# Editing a nanobody against a putative Blastococcus excisionase

The target, a putative excisionase from Blastococcus (possibly one domain of it): MGDPQPLREVSVVDRLLLTPEEAAEVLRVGRTTVYALMKSGELRPVHIGRSCRISQAELDRYVRRLEASSSRPQPSPDAA

The starting nanobody, numbered sequentially along the chain: EVQLVESGGGLVQAGGSLRLSCVASGIISDNSIMAWYRQPPGNERDWVATIFSSHTLYADSVKGRFTVSRDNAKNTLYLQMNSLEPEDTATYYCWDVLNNIWGQGTLVTVSS

Predicted complex (target, then binder):
């Protein structure tokens, strides 16, 4: 039993789980979009008690799915 | 306390390339969510790129020209900028998104 590191970055623990608001910031979409994605099942949250969280792994899976479905740009909506 | 220091900015001609570095004084890991933002002179700060886990996201204006990457062993985030245009002129900032820590910025000037 070597030196335990109980404070081995508990204060600097990497965040594995994000709130829906944090996920919205990372994805660069609105909060209502994140909630809609969770409701549709496209973004799969985890629950810790009553709290809803989104793992970084799930965000990664979701973004990969978006890139796979991105075939070509649509015509610009502000094209003359 | 994590601090972020950007470097690699400078004057470059249009069509040129630069690589920006962001060195963290603390630990960067695959669980860190890091971003690049830029602020053109007299304008608001604009999102450029985000890296989290093994994935990268880019603003449409830089997609295909810029590449974000990181080297966790060196606690360093990179932004490779190719095919630079005068509109890319800005101060570029590194951001630790979840801890809300910004670097001091590095100026990139692209001349025609």
């Amino acid at each position: 039993m070597g030196d335990p590191q109980p404070l081995r970055e508990v204060s600097v623990v990497d965040r594995l789980l994000l709130t829906p608001e944090e996920a919205a910031e990372v994805l660069r979409v609105g909060r209502t979009t994140v909630y809609a994605l969770m409701k549709s099942g496209e973004l799969r949250p985890v629950h810790i008690g009553r709290s809803c969280r989104i793992s970084q792994a799930e965000l990664d899976r979701y973004v990969r799915r978006l890139e796979a479905s991105s075939s070509r740009p649509q015509p610009s909506p502000d094209a003359a | 306390e994590v601090q972020l220091v950007e470097s690699g900015g400078g004057l470059v001609q249009a069509g040129g390339s630069l690589r920006l570095s962001c060195v963290a004084s603390g630990i960067i890991s695959d669980n860190s969510i890091m971003a690049w933002y830029r602020q053109p002179p007299g304008n608001e700060r604009d999102w450029v790129a985000t890296i989290f886990s093994s994935h990268t996201l880019y603003a449409d204006s830089v997609k295909g020209r810029f590449t974000v990457s990181r080297d966790n062993a060196k606690n360093t985030l990179y932004l490779q900028m190719n095919s630079l245009e005068p509109e890319d002129t800005a101060t570029y900032y590194c951001w630790d998104v979840l801890n809300n820590i910004w670097g001091q910025g590095t100026l990139v000037t692209v001349s025609s």

All structures here are computed, and every effect on binding comes from a calculated interface score rather than an experiment.

## Trial 1: F52Y

What does adding a hydroxyl to the binder's Phe52, in CDR2, do?

Result: The variant ranks lower than the starting design. Phe52 packs against the target's Val26, Leu59 and Asp60, whereas the tyrosine version has no reliable pose. This largely nonpolar site may leave a hydroxyl without a hydrogen-bond partner. The start remains the running best.

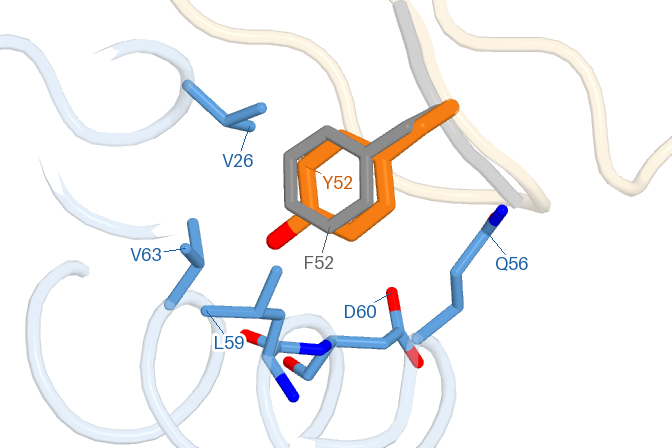
F52Y laid onto the earlier pose near Val26, Leu59 and Asp60, with the old side chain gray, the new one orange and target residues blue. These views use one predicted model apiece and draw its polar contacts as dashes; only those that persist from model to model count as bonds in the text.

## Trial 2: N31P, S53G and L98R

How does the binder respond to one edit in each CDR?

Result: It is inferior by the score, and the edits are dropped. Originally, Asn31 contacts the target's Leu16 and hydrogen-bonds to Gln56 through its backbone, Ser53 grazes Asp60, and Leu98 rests on Arg15 and Leu18. The variant cannot be placed with confidence. Proline restricts the backbone and arginine could repel the target's Arg15, but neither effect is isolated.

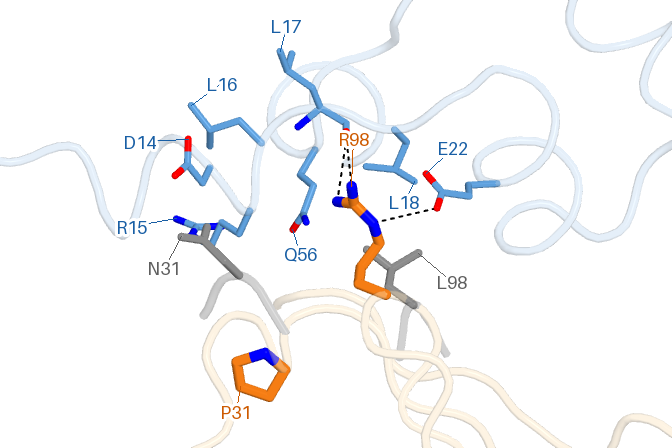
L98R and N31P near the target's Arg15, Leu16, Leu18 and Gln56.

## Trial 3: V97L

What happens when Val97 in CDR3 becomes leucine?

Result: The modelled interaction gets stronger, making this the running best. Valine only brushes the target's Glu25, while the longer leucine packs against both Glu22 and Glu25, presumably using the nonpolar stems of these helix residues. That extra reach seems to outweigh the binder's Leu98 losing contact with the target's Leu18.

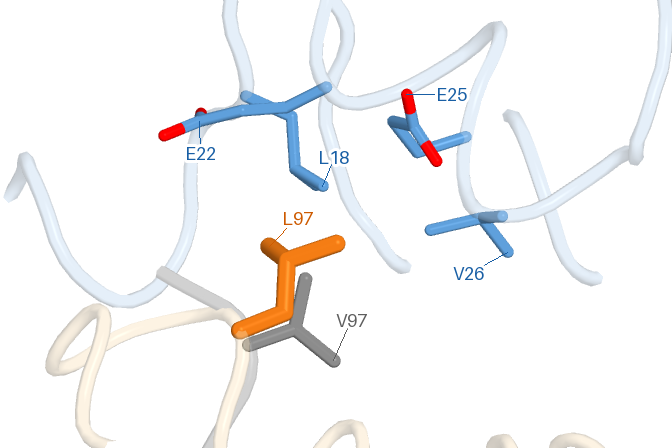
V97L beside the target's Leu18, Glu22, Glu25 and Val26.

## Trial 4: W95K and L97F

How does CDR3 fare with lysine at 95 and phenylalanine at 97?

Result: The pair is predicted to boost binding and is kept. Lys95 gives up tryptophan's contact with the target's Glu25, while Phe97 lies on Glu25 and Val26. The binder's Leu98 gains Leu16 and Leu18, and Ser53 bonds to Arg64. Lost are the hydrogen bonds from Asn31 to Gln56 and Tyr37 to Arg28, and Phe52's contact with Gln56. Better hydrophobic coverage may explain the gain, though the edits share the credit.

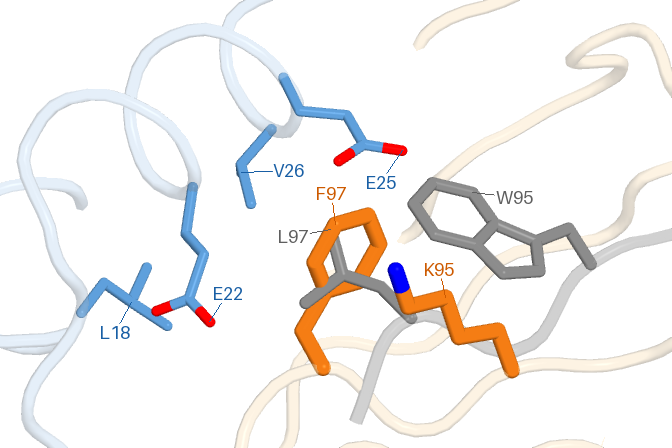
L97F and W95K with the target's Glu22, Glu25 and Val26.

## Trial 5: N31L and N99R

What follows from leucine at 31 in CDR1 and arginine at 99 in CDR3?

Result: The design ranks higher and becomes the running best. Asn31 packs on the target's Leu16, yet Leu31 merely skims Gln56, and neither residue at 99 holds a steady contact. The binder's Ser53 switches its hydrogen bond from Arg64 to Gln56. These contacts do not explain the improvement.

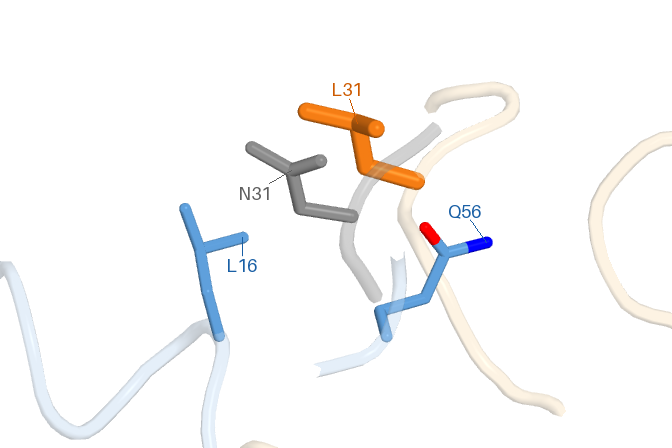
N31L near the target's Leu16 and Gln56.

## Trial 6: L31N, F97L and N100K

What if positions 31 and 97 take earlier residues while Asn100 in CDR3 becomes lysine?

Result: The modelled interaction gets weaker, so the running best stands. In a shifted pose, Asn31 contacts the target's Asp14 and makes a backbone hydrogen bond to Gln56, and Leu97 keeps Glu25 and Val26. Lys100, replacing a residue with no steady contact, forms a salt bridge with Glu22 but nears the like-charged Arg15. The binder's Leu98 trades Leu16 for Glu22, and Ser53 loses Gln56. No single cause emerges.

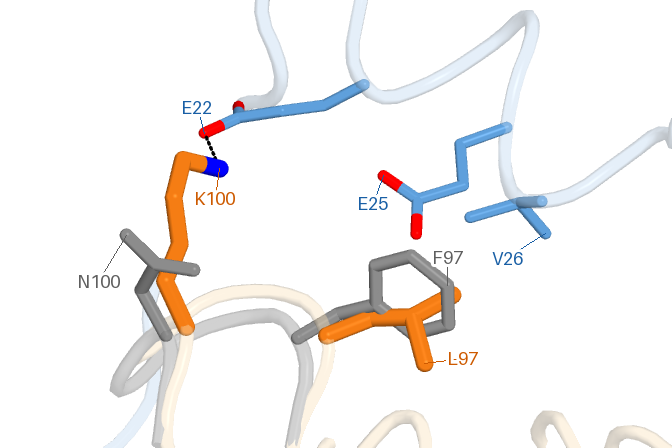
F97L and N100K by the target's Glu22, Glu25 and Val26, with the old binder laid onto the new pose.

## Trial 7: Y58F and L98K

How do phenylalanine at 58 in CDR2 and lysine at 98 in CDR3 affect the design?

Result: It ranks far lower, and both are discarded. Position 58 has no steady target contact either way. Leu98 sits against the target's Arg15, Leu16 and Leu18, but Lys98 leaves all three for Gln56, and the binder's Ser53 loses its bond to Gln56. A positive charge probably suits this patch of leucines and arginine poorly.

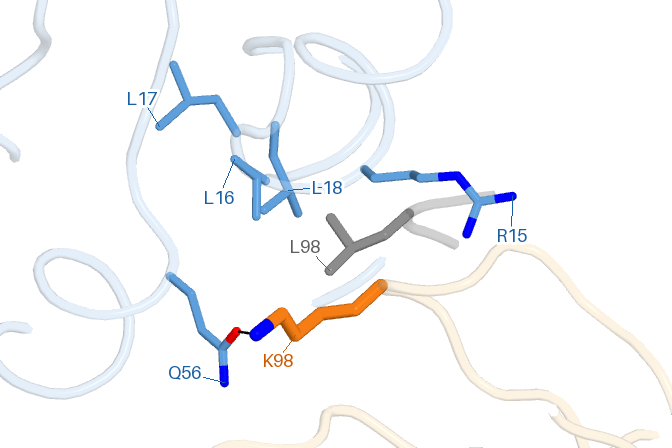
L98K among the target's Arg15, Leu16, Leu18 and Gln56.

## Trial 8: S29D, H55I and L98F

What comes of aspartate in CDR1, isoleucine in CDR2 and phenylalanine in CDR3?

Result: The combination is superior by the score and is carried forward. The pose shifts, and Asp29 forms a salt bridge with the target's Arg15 where serine had no steady contact. Ile55 packs on Asp60 and Val63, giving up histidine's contact with Arg64 and hydrogen bonds to Asp60 and Glu67. Phe98 keeps Arg15 and Leu18 and swaps Leu16 for Val10.

Elsewhere, the binder's Leu31 gains Arg15 and a backbone bond to Gln56, Tyr37 regains Arg28, and Ser53 releases Gln56. Charge pairing and nonpolar packing could both contribute.

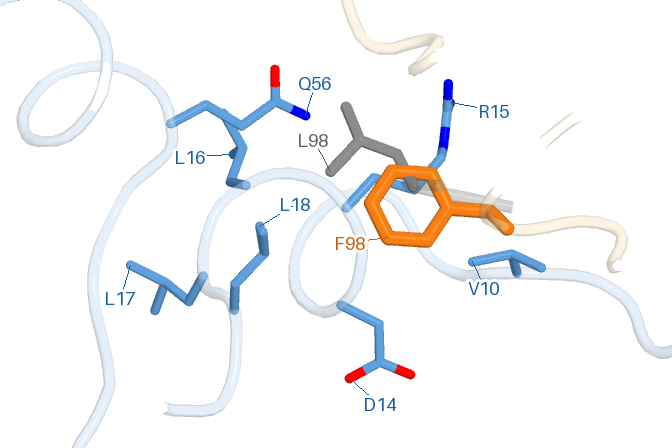
L98F against the target's Val10, Arg15, Leu16 and Leu18.

## Trial 9: L31P and F98S

What is the effect of proline at binder position 31 and serine at 98?

Result: The edits are predicted to diminish binding greatly and are rejected. Leu31 covers the target's Arg15 and Leu16 and bonds to Gln56, while Phe98 covers Val10, Arg15 and Leu18. No dependable pose survives the change. Proline lacks a backbone NH and serine offers little surface, so both edits may undermine the same region.

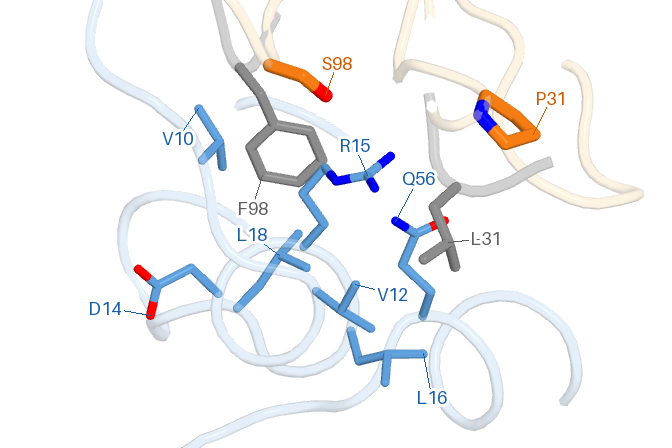
F98S and L31P laid onto the earlier pose near the target's Val10, Arg15, Leu16 and Gln56.

## Trial 10: I55W

How does tryptophan compare with the binder's Ile55?

Result: It is far inferior by the score, so isoleucine stays. Ile55 fits against the target's Asp60 and Val63, while the tryptophan variant has no trustworthy placement. Since the smaller histidine was accommodated here, the double ring is probably too bulky for this helix face.

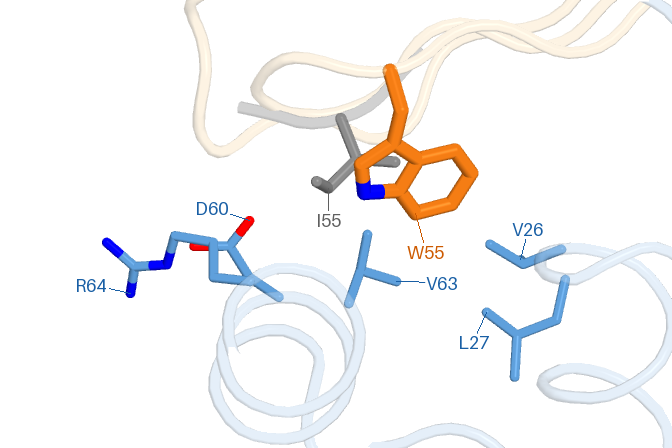
I55W near the target's Asp60, Val63 and Arg64.

## Trial 11: L31G and I101V

What happens when Leu31 in CDR1 and Ile101 in CDR3 both shrink?

Result: The variant ranks lower and is set aside. Gly31 retains the backbone hydrogen bond to the target's Gln56 but loses leucine's packing on Arg15 and Leu16. Position 101 makes no steady contact in either form, which points to the lost packing or added flexibility at 31 as the likelier cause.

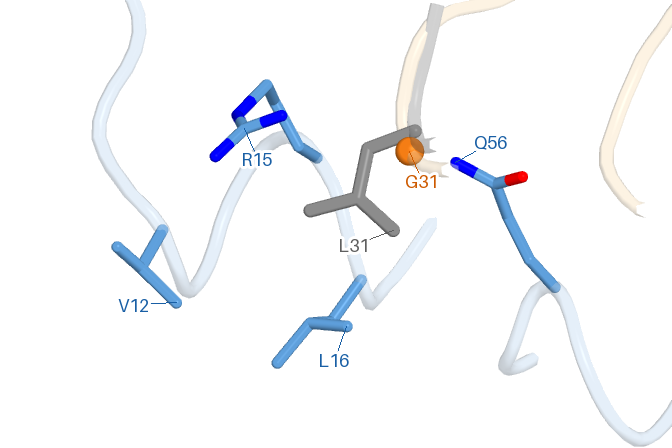
L31G beside the target's Arg15, Leu16 and Gln56.

## Trial 12: K95W and N100K

How does CDR3 do with tryptophan back at 95 and lysine at 100?

Result: The modelled interaction gets stronger, giving a new running best. Neither residue at 95 holds a steady contact, and Lys100 only grazes the target's Glu25, so the contacts explain little. Attraction to that acidic helix or better loop support is possible. N100K also appeared in the losing trial 6, so its value is uncertain.

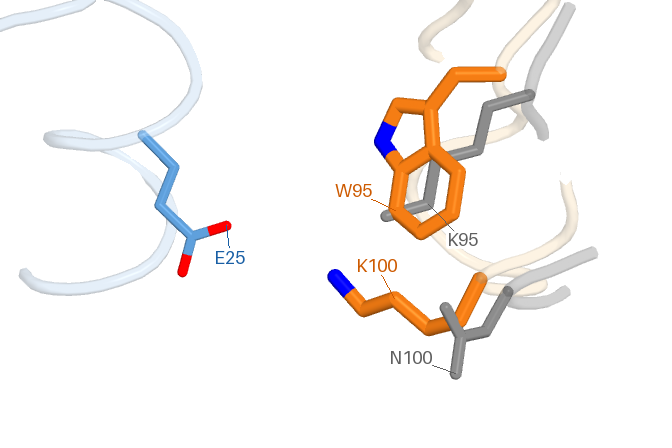
N100K and K95W near the target's Glu25.

## Trial 13: S53R and S54H

What changes when two CDR2 serines become arginine and histidine?

Result: The design ranks about the same, and the serines stay. Arg53 replaces a hydrogen bond to the target's Asp60 with a salt bridge and adds packing on Gln56 and Ala57, while the binder's Phe52 gains Asp60. However, His54 only brushes Asp60 and Arg64, both of which Ser54 hydrogen-bonds. The gains and losses may cancel.

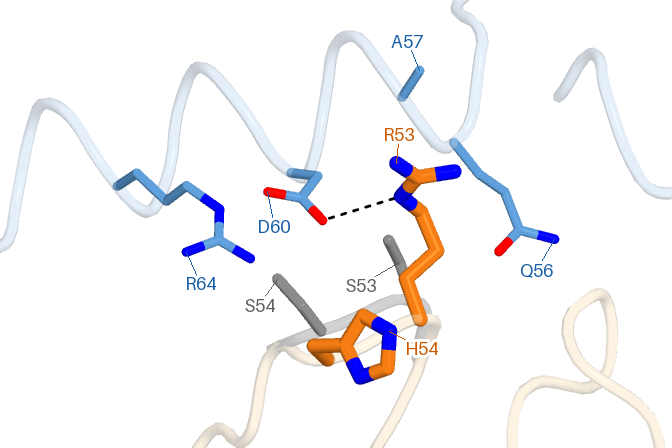
S53R and S54H with the target's Gln56, Ala57, Asp60 and Arg64.

## Trial 14: D30E and F52L

How do glutamate at 30 in CDR1 and leucine at 52 in CDR2 perform?

Result: They are predicted to diminish binding and are not kept. Either acid at 30 just skims the target's Gln56, and Leu52 meets Val26 and Leu59 as phenylalanine does. The binder's Leu57 gains Val63, while Ser53 loses its packing on Asp60. Leucine may fill the site less fully, though the similar contacts leave this uncertain.

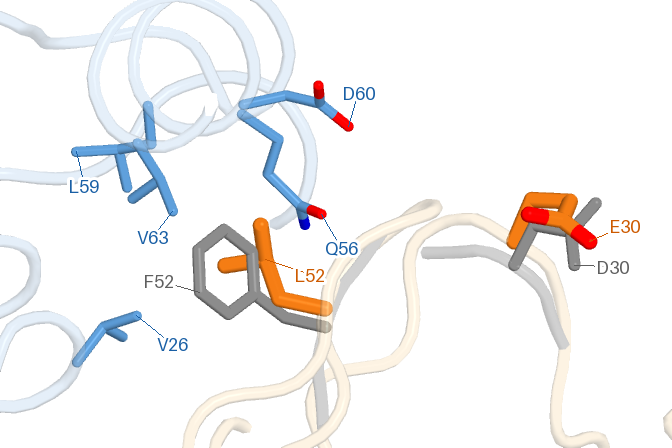
F52L and D30E near the target's Val26, Gln56 and Leu59.

## Trial 15: I33Q, I55Y and F98D

What if a nonpolar residue in each CDR becomes more polar?

Result: The modelled interaction gets much weaker, leaving the running best unchanged. Ile33 packs on the target's Val26 and Gln56, Ile55 on Asp60 and Val63, and Phe98 on Val10 and Arg15. The variant yields no credible pose. Disturbing three packing sites probably costs too much, even though aspartate could in principle pair with the target's Arg15.

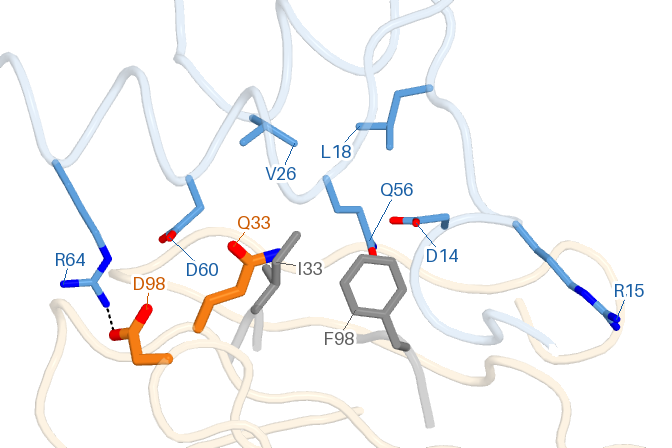
I33Q and F98D near the target's Arg15, Leu18, Val26 and Gln56.

## Trial 16: F98Y

What does a hydroxyl do on the binder's Phe98?

Result: Tyrosine is inferior by the score, so phenylalanine remains. Tyr98 still packs on the target's Arg15 and adds a hydrogen bond to its backbone, but loses Val10. The new bond apparently does not repay the lost hydrophobic contact and the cost of taking a hydroxyl out of water.

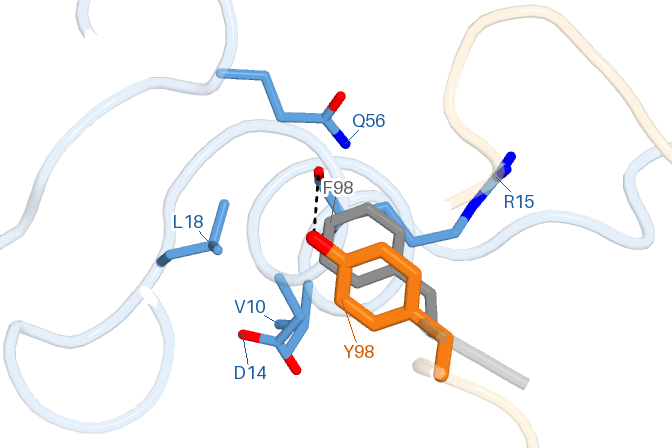
F98Y beside the target's Val10, Arg15 and Leu18.

## Trial 17: S54G and F97T

How does the binder fare with glycine at 54 in CDR2 and threonine at 97 in CDR3?

Result: It ranks much lower, and neither edit is retained. Gly54 loses serine's hydrogen bonds to the target's Asp60 and Arg64. Thr97 only grazes Glu25, where phenylalanine spans Glu22, Glu25 and Val26. The binder's Ser53 also stops packing on Asp60. New contacts from Ile33 to Leu18, Trp95 to Glu25 and Phe98 to Glu22 seem unable to compensate.

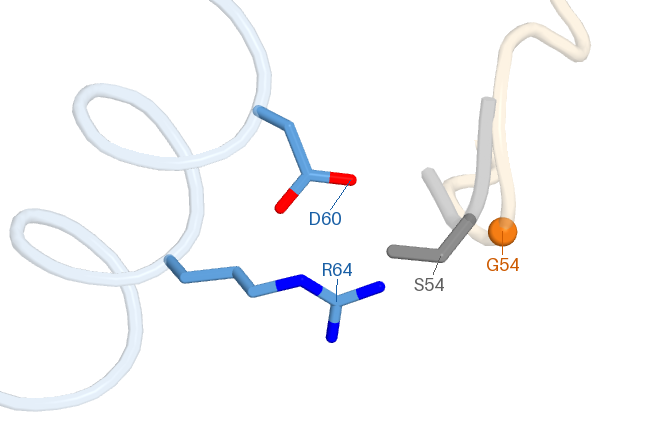
S54G next to the target's Asp60 and Arg64.

## Trial 18: D30H and S32Q

What do histidine at 30 and glutamine at 32 bring to CDR1?

Result: The pair is predicted to diminish binding sharply and is dropped. His30 loses aspartate's light touch on the target's Gln56. Gln32 packs on Arg15, which serine only brushes, and hydrogen-bonds to Gln56. The binder's Ile33 gains Leu18, but Leu31 loses Arg15. Glutamine may displace Leu31, and removing a negative charge may weaken attraction to Arg15, but the contacts hardly account for so large a drop.

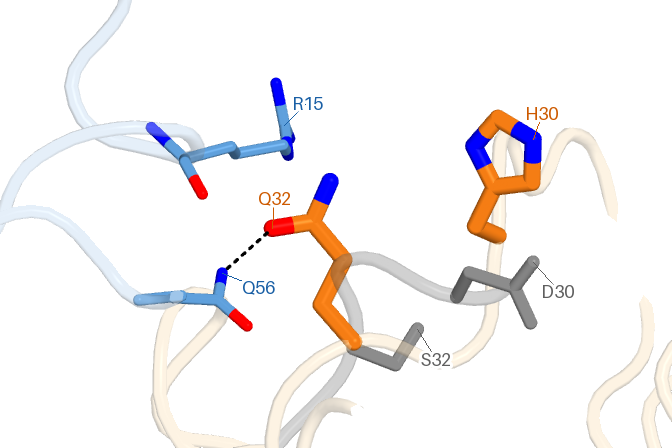
S32Q and D30H near the target's Arg15 and Gln56.

## The overall best design

The design from trial 12 ranks far higher than the start and has a confidently predicted interface. It carries S29D, N31L, H55I, V97F, L98F, N99R and N100K.

Its sequence: EVQLVESGGGLVQAGGSLRLSCVASGIIDDLSIMAWYRQPPGNERDWVATIFSSITLYADSVKGRFTVSRDNAKNTLYLQMNSLEPEDTATYYCWDFFRKIWGQGTLVTVSS

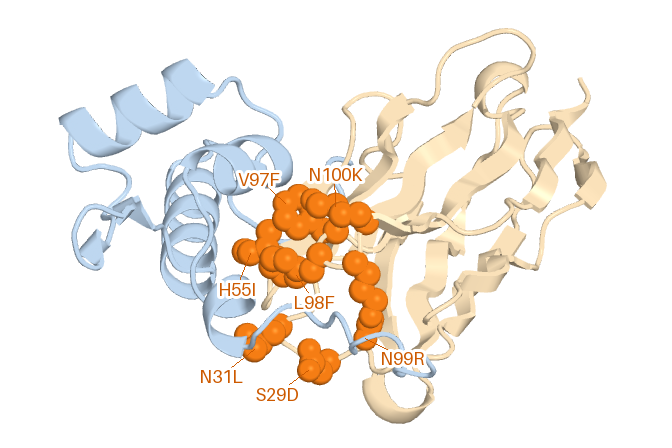
The final complex, with the target pale blue, the binder pale orange and side chains that differ from the start as orange spheres.

## What this target wants from a binder

Around the target's Val10, Arg15 and Leu16, the predictions favor nonpolar packing from binder Leu31 and Phe98, with Asp29 supplying an opposite charge for Arg15. On the helix bearing Glu22, Glu25 and Val26, they favor a large hydrophobic residue at binder position 97. The binder's Ile33 and Phe52 also cover Val26, and framework residues Tyr37 and Trp47 hold the target's Arg28.

Along the target's Asp60, Val63 and Arg64, the favored arrangement is hydrogen bonding from binder Ser53 and Ser54 beside a moderately sized Ile55, although Arg53 with His54 does about as well.

Single edits argue against tyrosine at binder positions 52 and 98 and tryptophan at 55. Combined edits suggest, less firmly, avoiding proline or glycine at 31, charged or small polar residues at 98, and trimming the side chains at 54 and 97. Overall, the predictions favor preserving snug nonpolar packing over trading it for another polar bond.